Q: What is the target?

A: It is MK0273, a UPF0235 protein from Methanopyrus kandleri.

Q: Its sequence is: MESPVKEHREGTLIRVRVNPDADTTDLKGVDEWRGVLEVDVAAPPVKGKANRELLEFLGRKLNTTCELVSGEKSREKLVLARDVSVDEVKERLGLR

The starting antibody Fv is: VH: QVQLVQSGAEVKKPGASVKVSCKASGYTFTSSNIHWVRQAPGQGLEWMGYIDPEDGDTNYHQNFKDRVTMTRDTSISTAYMELSRLRSDDTAVYYCARGDGPFGLPSGFDPWGQGTTVTVSS VL: DIVMSQSPSSLSASVGDRVTITCKSSQSLLNEEFKINVLAWYQQKPGKSPKLLIYWASTRLSGVPDRFSGSGSGTDFTLTISSLQPEDFATYYCQQEYSGTTFGQGTKLEIK

Predicted complex (target, then binder):
């Protein structure tokens, strides 16, 4: 069982799997076997639209700046949520 | 306020040993590796190895493997680097630095200690 | 060891200039699982410890001014200072941590 979130000196790093072109942008849950947070994104996977929607969604949920560390052209992404702890991320995203 | 504070300057003769300490504060000492890097006068940075403070496991660069020993004391959050059979070309500033990365992805060294000058001269 | 080659070895520039420093590795630094290049950039002023600027090729450490940016992938990497300030005159090092750790030989940036 692997956590999708890890402590980082600048906040919390989140391993995300994105499902683009969804009806709504929504957190779908955690794949504990792979250690990824699954997120539906209501934006097409073109010209960075899905990435921007993901980062804005997580930024609103976590009340912080989120940036893409890797996975610009992949459904599997690494996101840095700045200035928030692992515990804060788990609480705000409803993870236990 | 994550800090690494190193022991003071040392002057040694060839053939002796030196042991430099590196005291960590402001974070959980066992959560990150401690790396050692040296810099000879006017030269670049040379990585020597690291210690995992959790279990004391070490990884030494081949150039130092026969002469370096890295240890730690978790009760005082302190790492040590000992270099034996010193030569004049071991004269350098020796740094400790915190390095690790989430998901096993190294994310650079931050912070660094202030450095310890070791001078080896006859 | 993965060899890290920086270019240029030194350069002179004026305040306000755009400066570009390159770093080439003898092997790819790309971690395939996470698609992250395991490369960092440091600034070092005389008599001081190195300071981390950029890690994972393009991620800026908190507190590092926006004028510093990193780019590149695989074997070719670039550090750019978009508008040089007086406090930026220093020596810059790249570092790989893909396999062991190796630093580039450094690039000395001097005031013109």
């Amino acid at each position: 069982m692997e956590s999708p979130v890890k402590e980082h000196r600048e906040g919390t790093l989140i391993r995300v799997r994105v499902n683009p072109d969804a009806d709504t942008t929504d957190l779908k849950g955690v794949d504990e076997w792979r250690g990824v947070l699954e997120v539906d994104v209501a934006a097409p996977p073109v010209k960075g639209k899905a990435n921007r929607e993901l980062l804005e969604f997580l930024g609103r949920k976590l009340n912080t700046t989120c940036e893409l560390v890797s996975g610009e052209k992949s459904r599997e992404k690494l996101v840095l949520a700045r200035d928030v702890s692992v515990d804060e991320v788990k609480e705000r995203l409803g993870l236990r | 306020q994550v800090q690494l504070v190193q022991s003071g300057a040392e002057v040694k003769k060839p053939g002796a040993s030196v042991k430099v300490s590196c005291k960590a504060s402001g974070y959980t000492f066992t959560s990150s590796n401690i790396h050692w890097v040296r810099q000879a006068p006017g030269q670049g940075l040379e990585w020597m190895g690291y210690i995992d403070p959790e279990d004391g496991d070490t990884n030494y660069h081949q150039n130092f493997k026969d002469r370096v020993t890295m240890t730690r004391d978790t009760s005082i959050s302190t790492a040590y680097m000992e270099l034996s059979r010193l030569r004049s070309d071991d004269t350098a500033v020796y740094y400790c630095a915190r390095g690790d990365g989430p998901f096993g992805l190294p994310s650079g060294f931050d912070p660094w200690g202030q450095g310890t000058t070791v001078t080896v001269s006859s | 060891d993965i060899v890290m080659s920086q270019s240029p070895s030194s350069l002179s520039a004026s305040v306000g200039d755009r400066v570009t420093i390159t770093c080439k590795s003898s092997q790819s630094l790309l971690n395939e699982e996470f698609k992250i290049n395991v490369l960092a950039w440091y600034q070092q002023k005389p008599g001081k410890s190195p300071k981390l600027l950029i890690y994972w090729a393009s991620t800026r450490l908190s507190g590092v001014p926006d004028r510093f940016s990193g780019s590149g992938s695989g074997t070719d990497f670039t550090l750019t200072i978009s508008s040089l300030q007086p406090e930026d005159f220093a020596t810059y090092y790249c570092q790989q941590e893909y396999s062991g750790t190796t630093f580039g030989q450094g690039t000395k940036l001097e005031i013109k």

Where is the site?

A: It spans the target's strands around Leu13, Arg15 and Val69, plus a loop carrying Arg9 and Glu10. Numbering runs sequentially along each chain; binder residues are marked VH or VL, and unmarked residues are the target's. All structures and binding effects here are computed, not measured.

Q: Does VH S32D/F103Y with VL T59I loosen the binder's hold?

A: No, the predicted hold is firmer, making this candidate the incumbent. In CDR-H3, VH Tyr103 keeps phenylalanine's contacts with Lys6, Leu13 and Arg15 but loses Leu78. In CDR-L2, VL Ile59 rests against Val69, which threonine only grazes, plausibly a better hydrophobic match. VH Asp32 makes no lasting contact. No replacement earns sole credit.

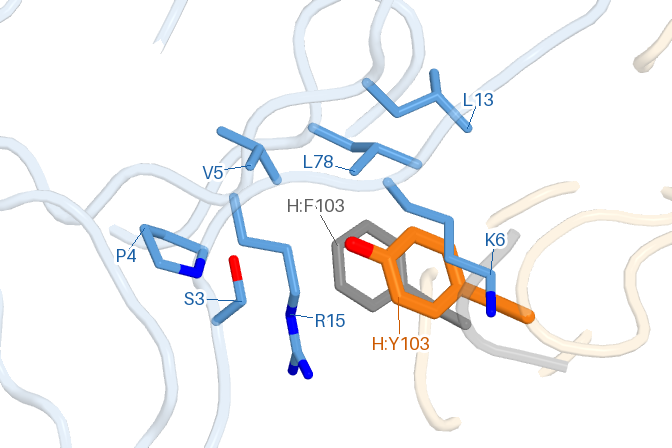
VH F103Y is shown near target Lys6, Leu13 and Arg15, with the old side chain gray, the new orange and target residues blue. Throughout, dashed lines are the polar contacts of just the one model drawn; only those that persist from model to model count as bonds in the text.

Q: Is VH D100E with VL F34E/K35T a gain or a loss?

A: A large predicted loss. VH Glu100 trades a hydrogen bond to Arg9's backbone for a salt bridge, and VL Thr35 gains bonds to Ser70. But VL Glu34, in CDR-L1, gives up the ring's packing against Arg15, and VH Pro102 leaves His8 and Leu13. The polar gains apparently cannot repay the lost packing.

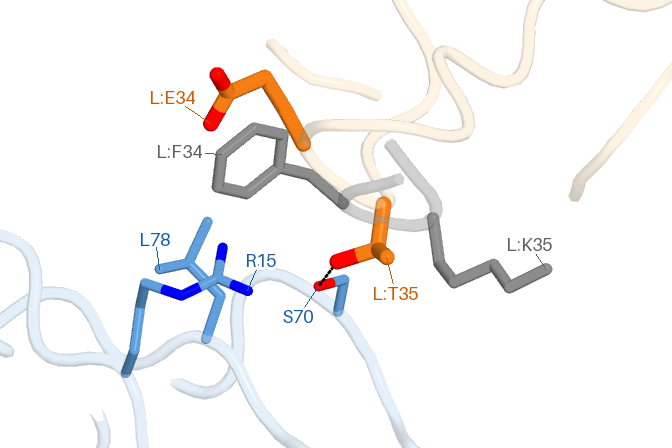
VL F34E/K35T is shown with target Arg15, Ser70 and Leu78.

Q: VH D100W with VL Y55N/R60W: keep, cut or indifferent?

A: Cut; predicted binding is far worse, with no reliable placement of the binder. In the incumbent, VH Asp100 bonds to Arg9, framework VL Tyr55 to Glu10, and the backbone of VL Arg60 to Arg82. Disrupting that network may be responsible.

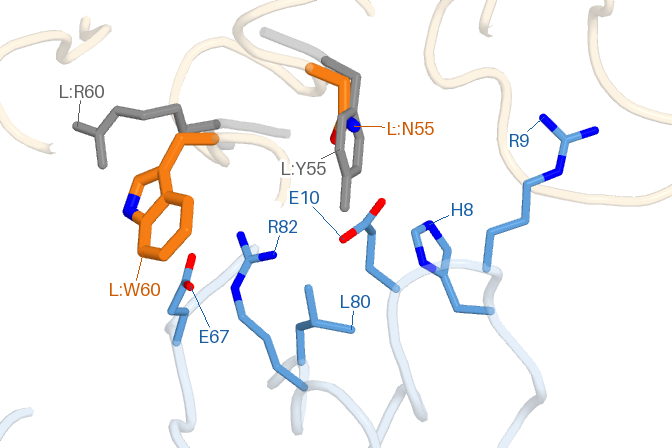
VL Y55N/R60W is shown with target His8, Glu10 and Arg82.

Q: Does VH P102G/Y103F with VL S99D weaken the hold?

A: No, the modelled hold is about the same, so the incumbent stays. VH Gly102 loses proline's packing against His8 and Leu13, while VH Phe103 adds Val5 and Leu78, perhaps compensating. VL Asp99 has no steady partner.

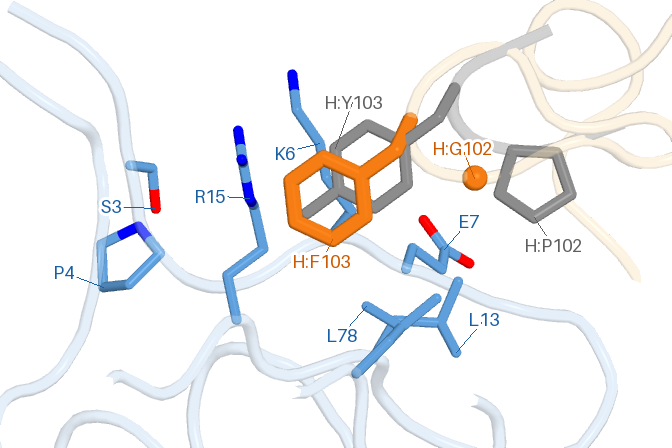
VH P102G/Y103F is shown with target Lys6, Leu13 and Leu78.

Q: Does binding gain or lose from VH Y103F with VL I59T/L61D?

A: It loses, by prediction. VH Phe103 shifts from Arg15 toward Pro4, Val5 and Leu78, and VL Thr59 scarcely reaches Val69. VL Asp61 pairs with Arg9 but puts negative charge beside Glu10, where leucine packs. The lost packing may outweigh the new attraction.

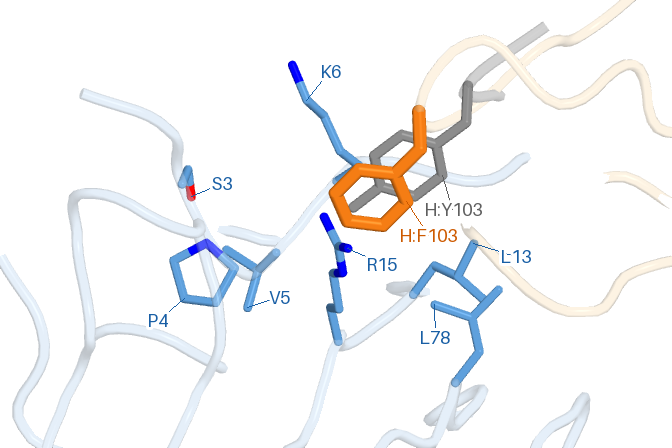
VH Y103F is shown with target Pro4, Val5, Lys6 and Leu13.

Q: What is the call on VH D100Q with VL S62Y?

A: Cut; computed binding worsens. VL Tyr62 keeps serine's bond to Glu10, which uses the binder's backbone. VH Gln100 loses the bond to Arg9, and neighbouring CDR-H3 packing loosens, suggesting that the short, charged aspartate helps seat this loop.

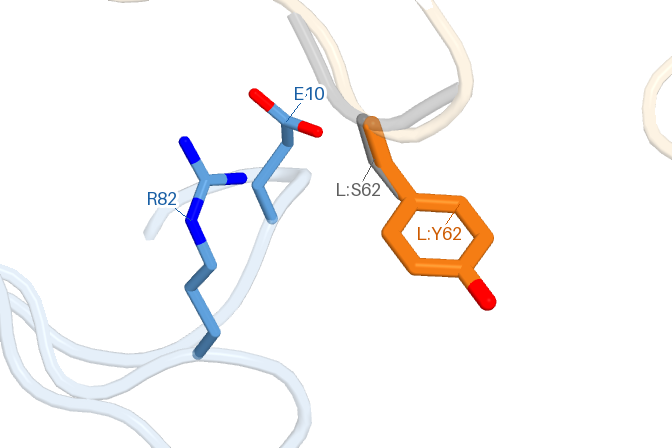
VL S62Y is shown with target Glu10 and Arg82.

Q: Does VH Y103F with VL I59T/L61Y reduce the hold?

A: Yes, the predicted hold falls sharply. VL Tyr61 lies against Glu10 as leucine does, but VL Thr59 loses the Val69 packing. VH Phe103 slips from Leu13 and Arg15 toward Glu7, and VH Pro102 also leaves Leu13, probably uncovering hydrophobic surface.

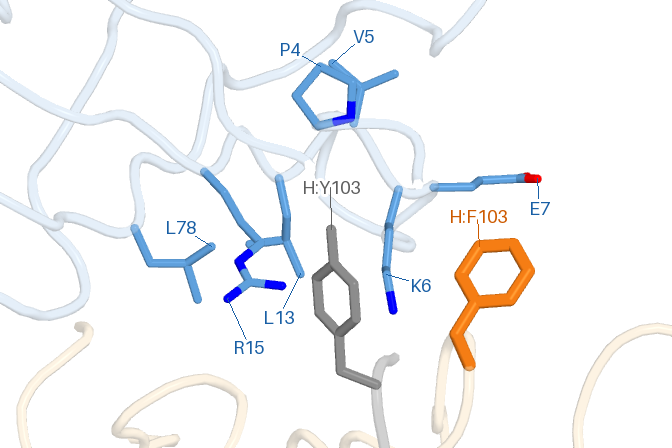
VH Y103F is shown with target Lys6, Glu7, Leu13 and Arg15.

Q: Is VH P102I with VL I36S/R60Y a gain or a loss?

A: A large computed loss. The original residues meet His8 and Leu13, Val69, and Arg82, respectively. The candidate has no trustworthy bound arrangement, so its contacts cannot identify the cause.

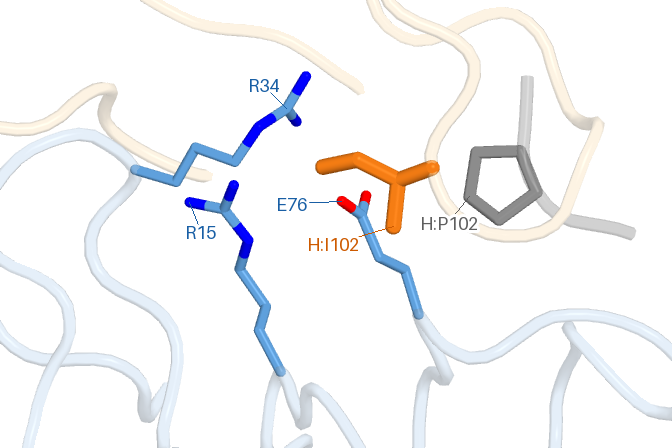
VH P102I is shown near target Arg15, Arg34 and Glu76, with the old binder laid onto the new pose.

Q: Keep or cut VH G108Q with VL W56I/L61D?

A: Cut; expected binding is far worse, and the docking is uncertain. The incumbent's VL Trp56 spans His8, Leu13 and Val69, a reach isoleucine probably lacks. Replacing VH Gly108 might also crowd Arg9, while VL Asp61 removes the leucine beside Glu10.

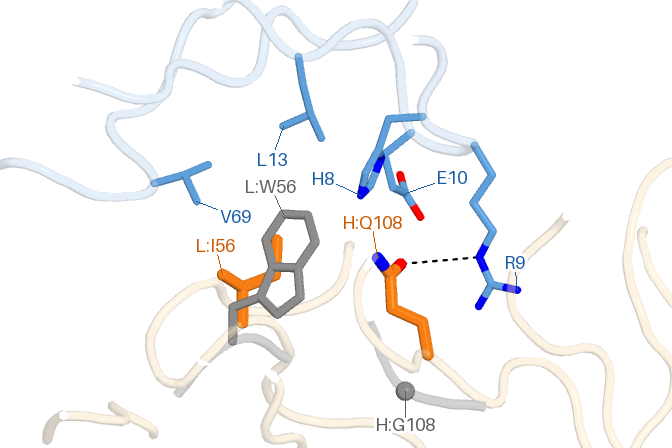
VL W56I and VH G108Q are shown with target His8, Arg9, Leu13 and Val69.

Q: Does VH Y103F with VL L61Y loosen the hold?

A: No, the predicted hold hardly changes, and the incumbent stays. VH Phe103 loses Arg15 but keeps Lys6 and Leu13; VL Tyr61 adds Arg9 to its Glu10 contact. The earlier candidate combining these with VL I59T fares far worse, which isolates a benefit of VL Ile59 in this background.

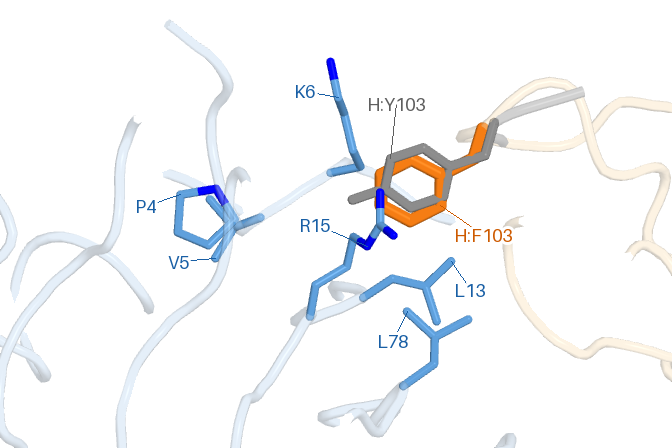
VH Y103F is shown with target Lys6, Leu13 and Arg15.

Q: Gain or loss for VH D100H with VL I59N?

A: A heavy predicted loss, without a dependable pose. The aspartate bonding to Arg9 and the isoleucine covering Val69 both go. Polar asparagine likely suits valine poorly, though either replacement could be responsible.

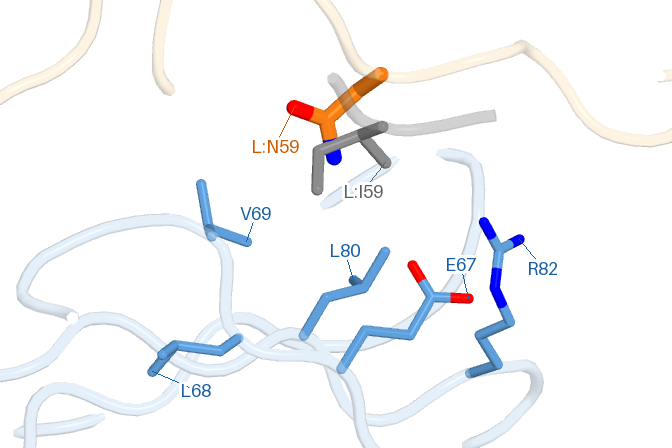
VL I59N is shown with target Glu67, Val69 and Arg82.

Q: What is the call on VH Y103L/D110Q with VL Y55H?

A: Cut; modelled binding weakens. VH Leu103 retains only Leu13, and VL His55 bonds to His8 but loses Glu10. Both seem too small to match tyrosine's coverage. VH Gln110, like the aspartate, only brushes Arg9.

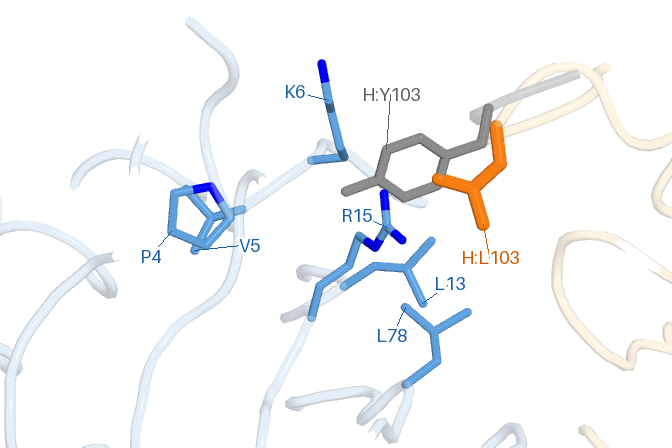
VH Y103L is shown with target Lys6, Leu13 and Arg15.

Q: Does VL I36V/S58K reduce the hold?

A: No, the predicted hold strengthens, and this becomes the incumbent. The shorter VL Val36 largely withdraws from Val69. VL Lys58, where serine has no steady contact, lies along Val69 and hydrogen-bonds to its backbone. Lysine's long carbon chain and polar tip plausibly explain the gain, although the replacements come together.

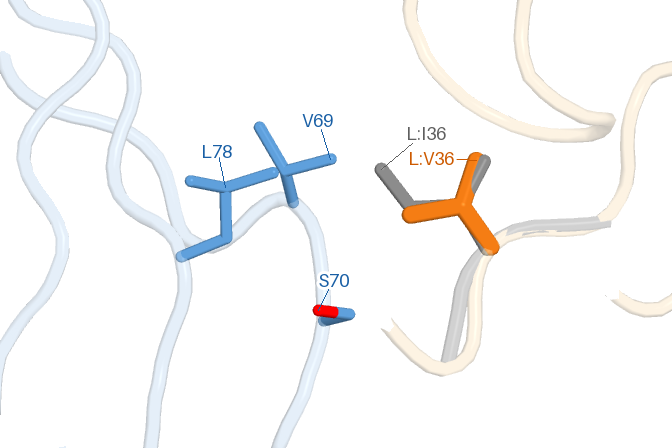
VL I36V is shown with target Val69, Ser70 and Leu78.

Q: Is VL L61D/E97G/T101S a gain or a loss?

A: A slight computed gain, so all three carry forward. VL Asp61 again exchanges Glu10 packing for an Arg9 salt bridge, with possible repulsion from Glu10. VL positions 97 and 101, in CDR-L3, make no stable contact before or after, so the source of the gain is unclear.

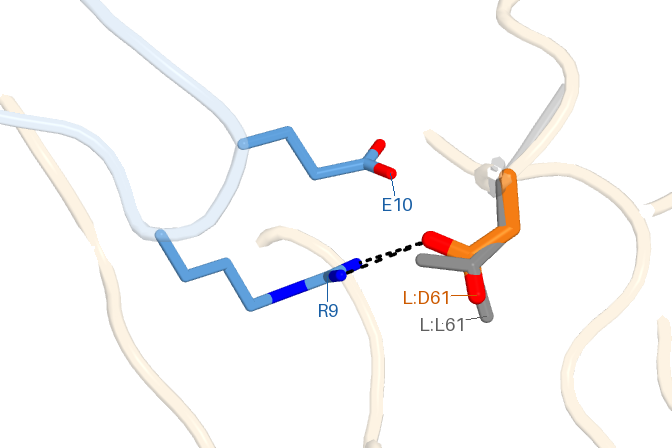
VL L61D is shown with target Arg9 and Glu10.

Q: VH G104K with VL V38F/D61L: keep, cut or indifferent?

A: Indifferent; predicted binding is about level, and the incumbent stays. VH Lys104 gains a salt bridge to Glu7, VL Leu61 swaps the Arg9 bridge for Glu10 packing, and VL Phe38 has no steady partner. VH Asp100 loses its bonds to His8 and Arg9, perhaps cancelling any benefit.

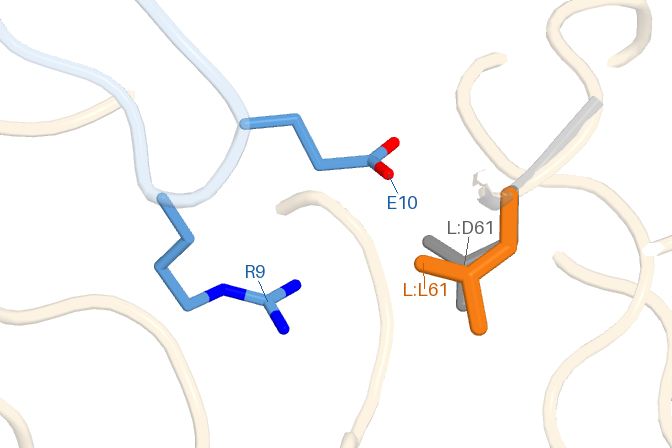
VL D61L is shown with target Arg9 and Glu10.

Q: Does VH E54K with VL D61L weaken the hold?

A: No, the modelled hold is slightly firmer, and both are kept. VL Leu61 gives up Arg9 to rest against Glu10. Arg9 also loses a salt bridge to VH Asp110 but gains a bond to the backbone of VH Gly108. VH position 54, in CDR-H2, has no lasting contact either way, so the contacts leave the gain unexplained.

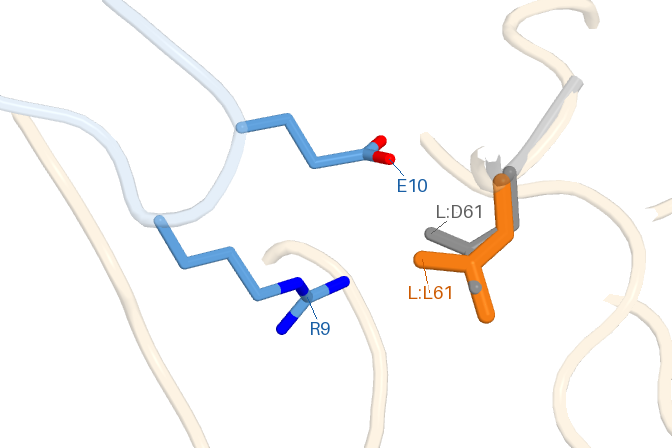
VL D61L is shown beside target Arg9 and Glu10.

Q: Which design is best overall?

A: This incumbent, predicted to bind far better than the start, with a confidently modelled interface. It carries VH S32D/E54K/F103Y and VL I36V/S58K/T59I/E97G/T101S.

Its sequence is: VH: QVQLVQSGAEVKKPGASVKVSCKASGYTFTSDNIHWVRQAPGQGLEWMGYIDPKDGDTNYHQNFKDRVTMTRDTSISTAYMELSRLRSDDTAVYYCARGDGPYGLPSGFDPWGQGTTVTVSS VL: DIVMSQSPSSLSASVGDRVTITCKSSQSLLNEEFKVNVLAWYQQKPGKSPKLLIYWAKIRLSGVPDRFSGSGSGTDFTLTISSLQPEDFATYYCQQGYSGSTFGQGTKLEIK

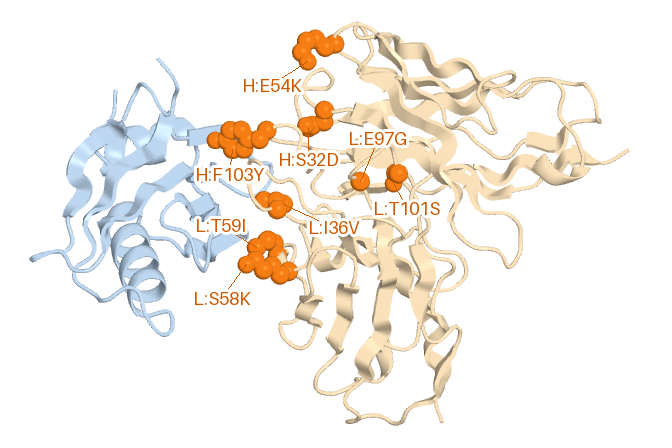
The whole final complex shows the target in pale blue, the binder in pale orange and side chains differing from the start as orange spheres.

Q: What does this target want from a binder?

A: The predictions favor covering Leu13 and Val69 with nonpolar surface, supplied by VH Pro102, an aromatic ring at VH 103, VL Trp56 and VL Ile59, the best-isolated preference. VL Lys58 adds packing and a backbone bond at Val69, while VL Phe34 covers Arg15. Around His8, Arg9 and Glu10, they favor hydrogen bonds from VH Asp100, VH Ser107 and VL Tyr55, supported by the backbones of VH Gly108 and VL Ser62. VL 61 tolerates leucine, aspartate or tyrosine.

They disfavor small polar residues at VL 59. Candidates that replace VH Asp100 or VL Arg60, or give up the large interface aromatics, also fare worse, though always with other replacements present. An added salt bridge does not reliably repay lost packing or hydrogen bonds.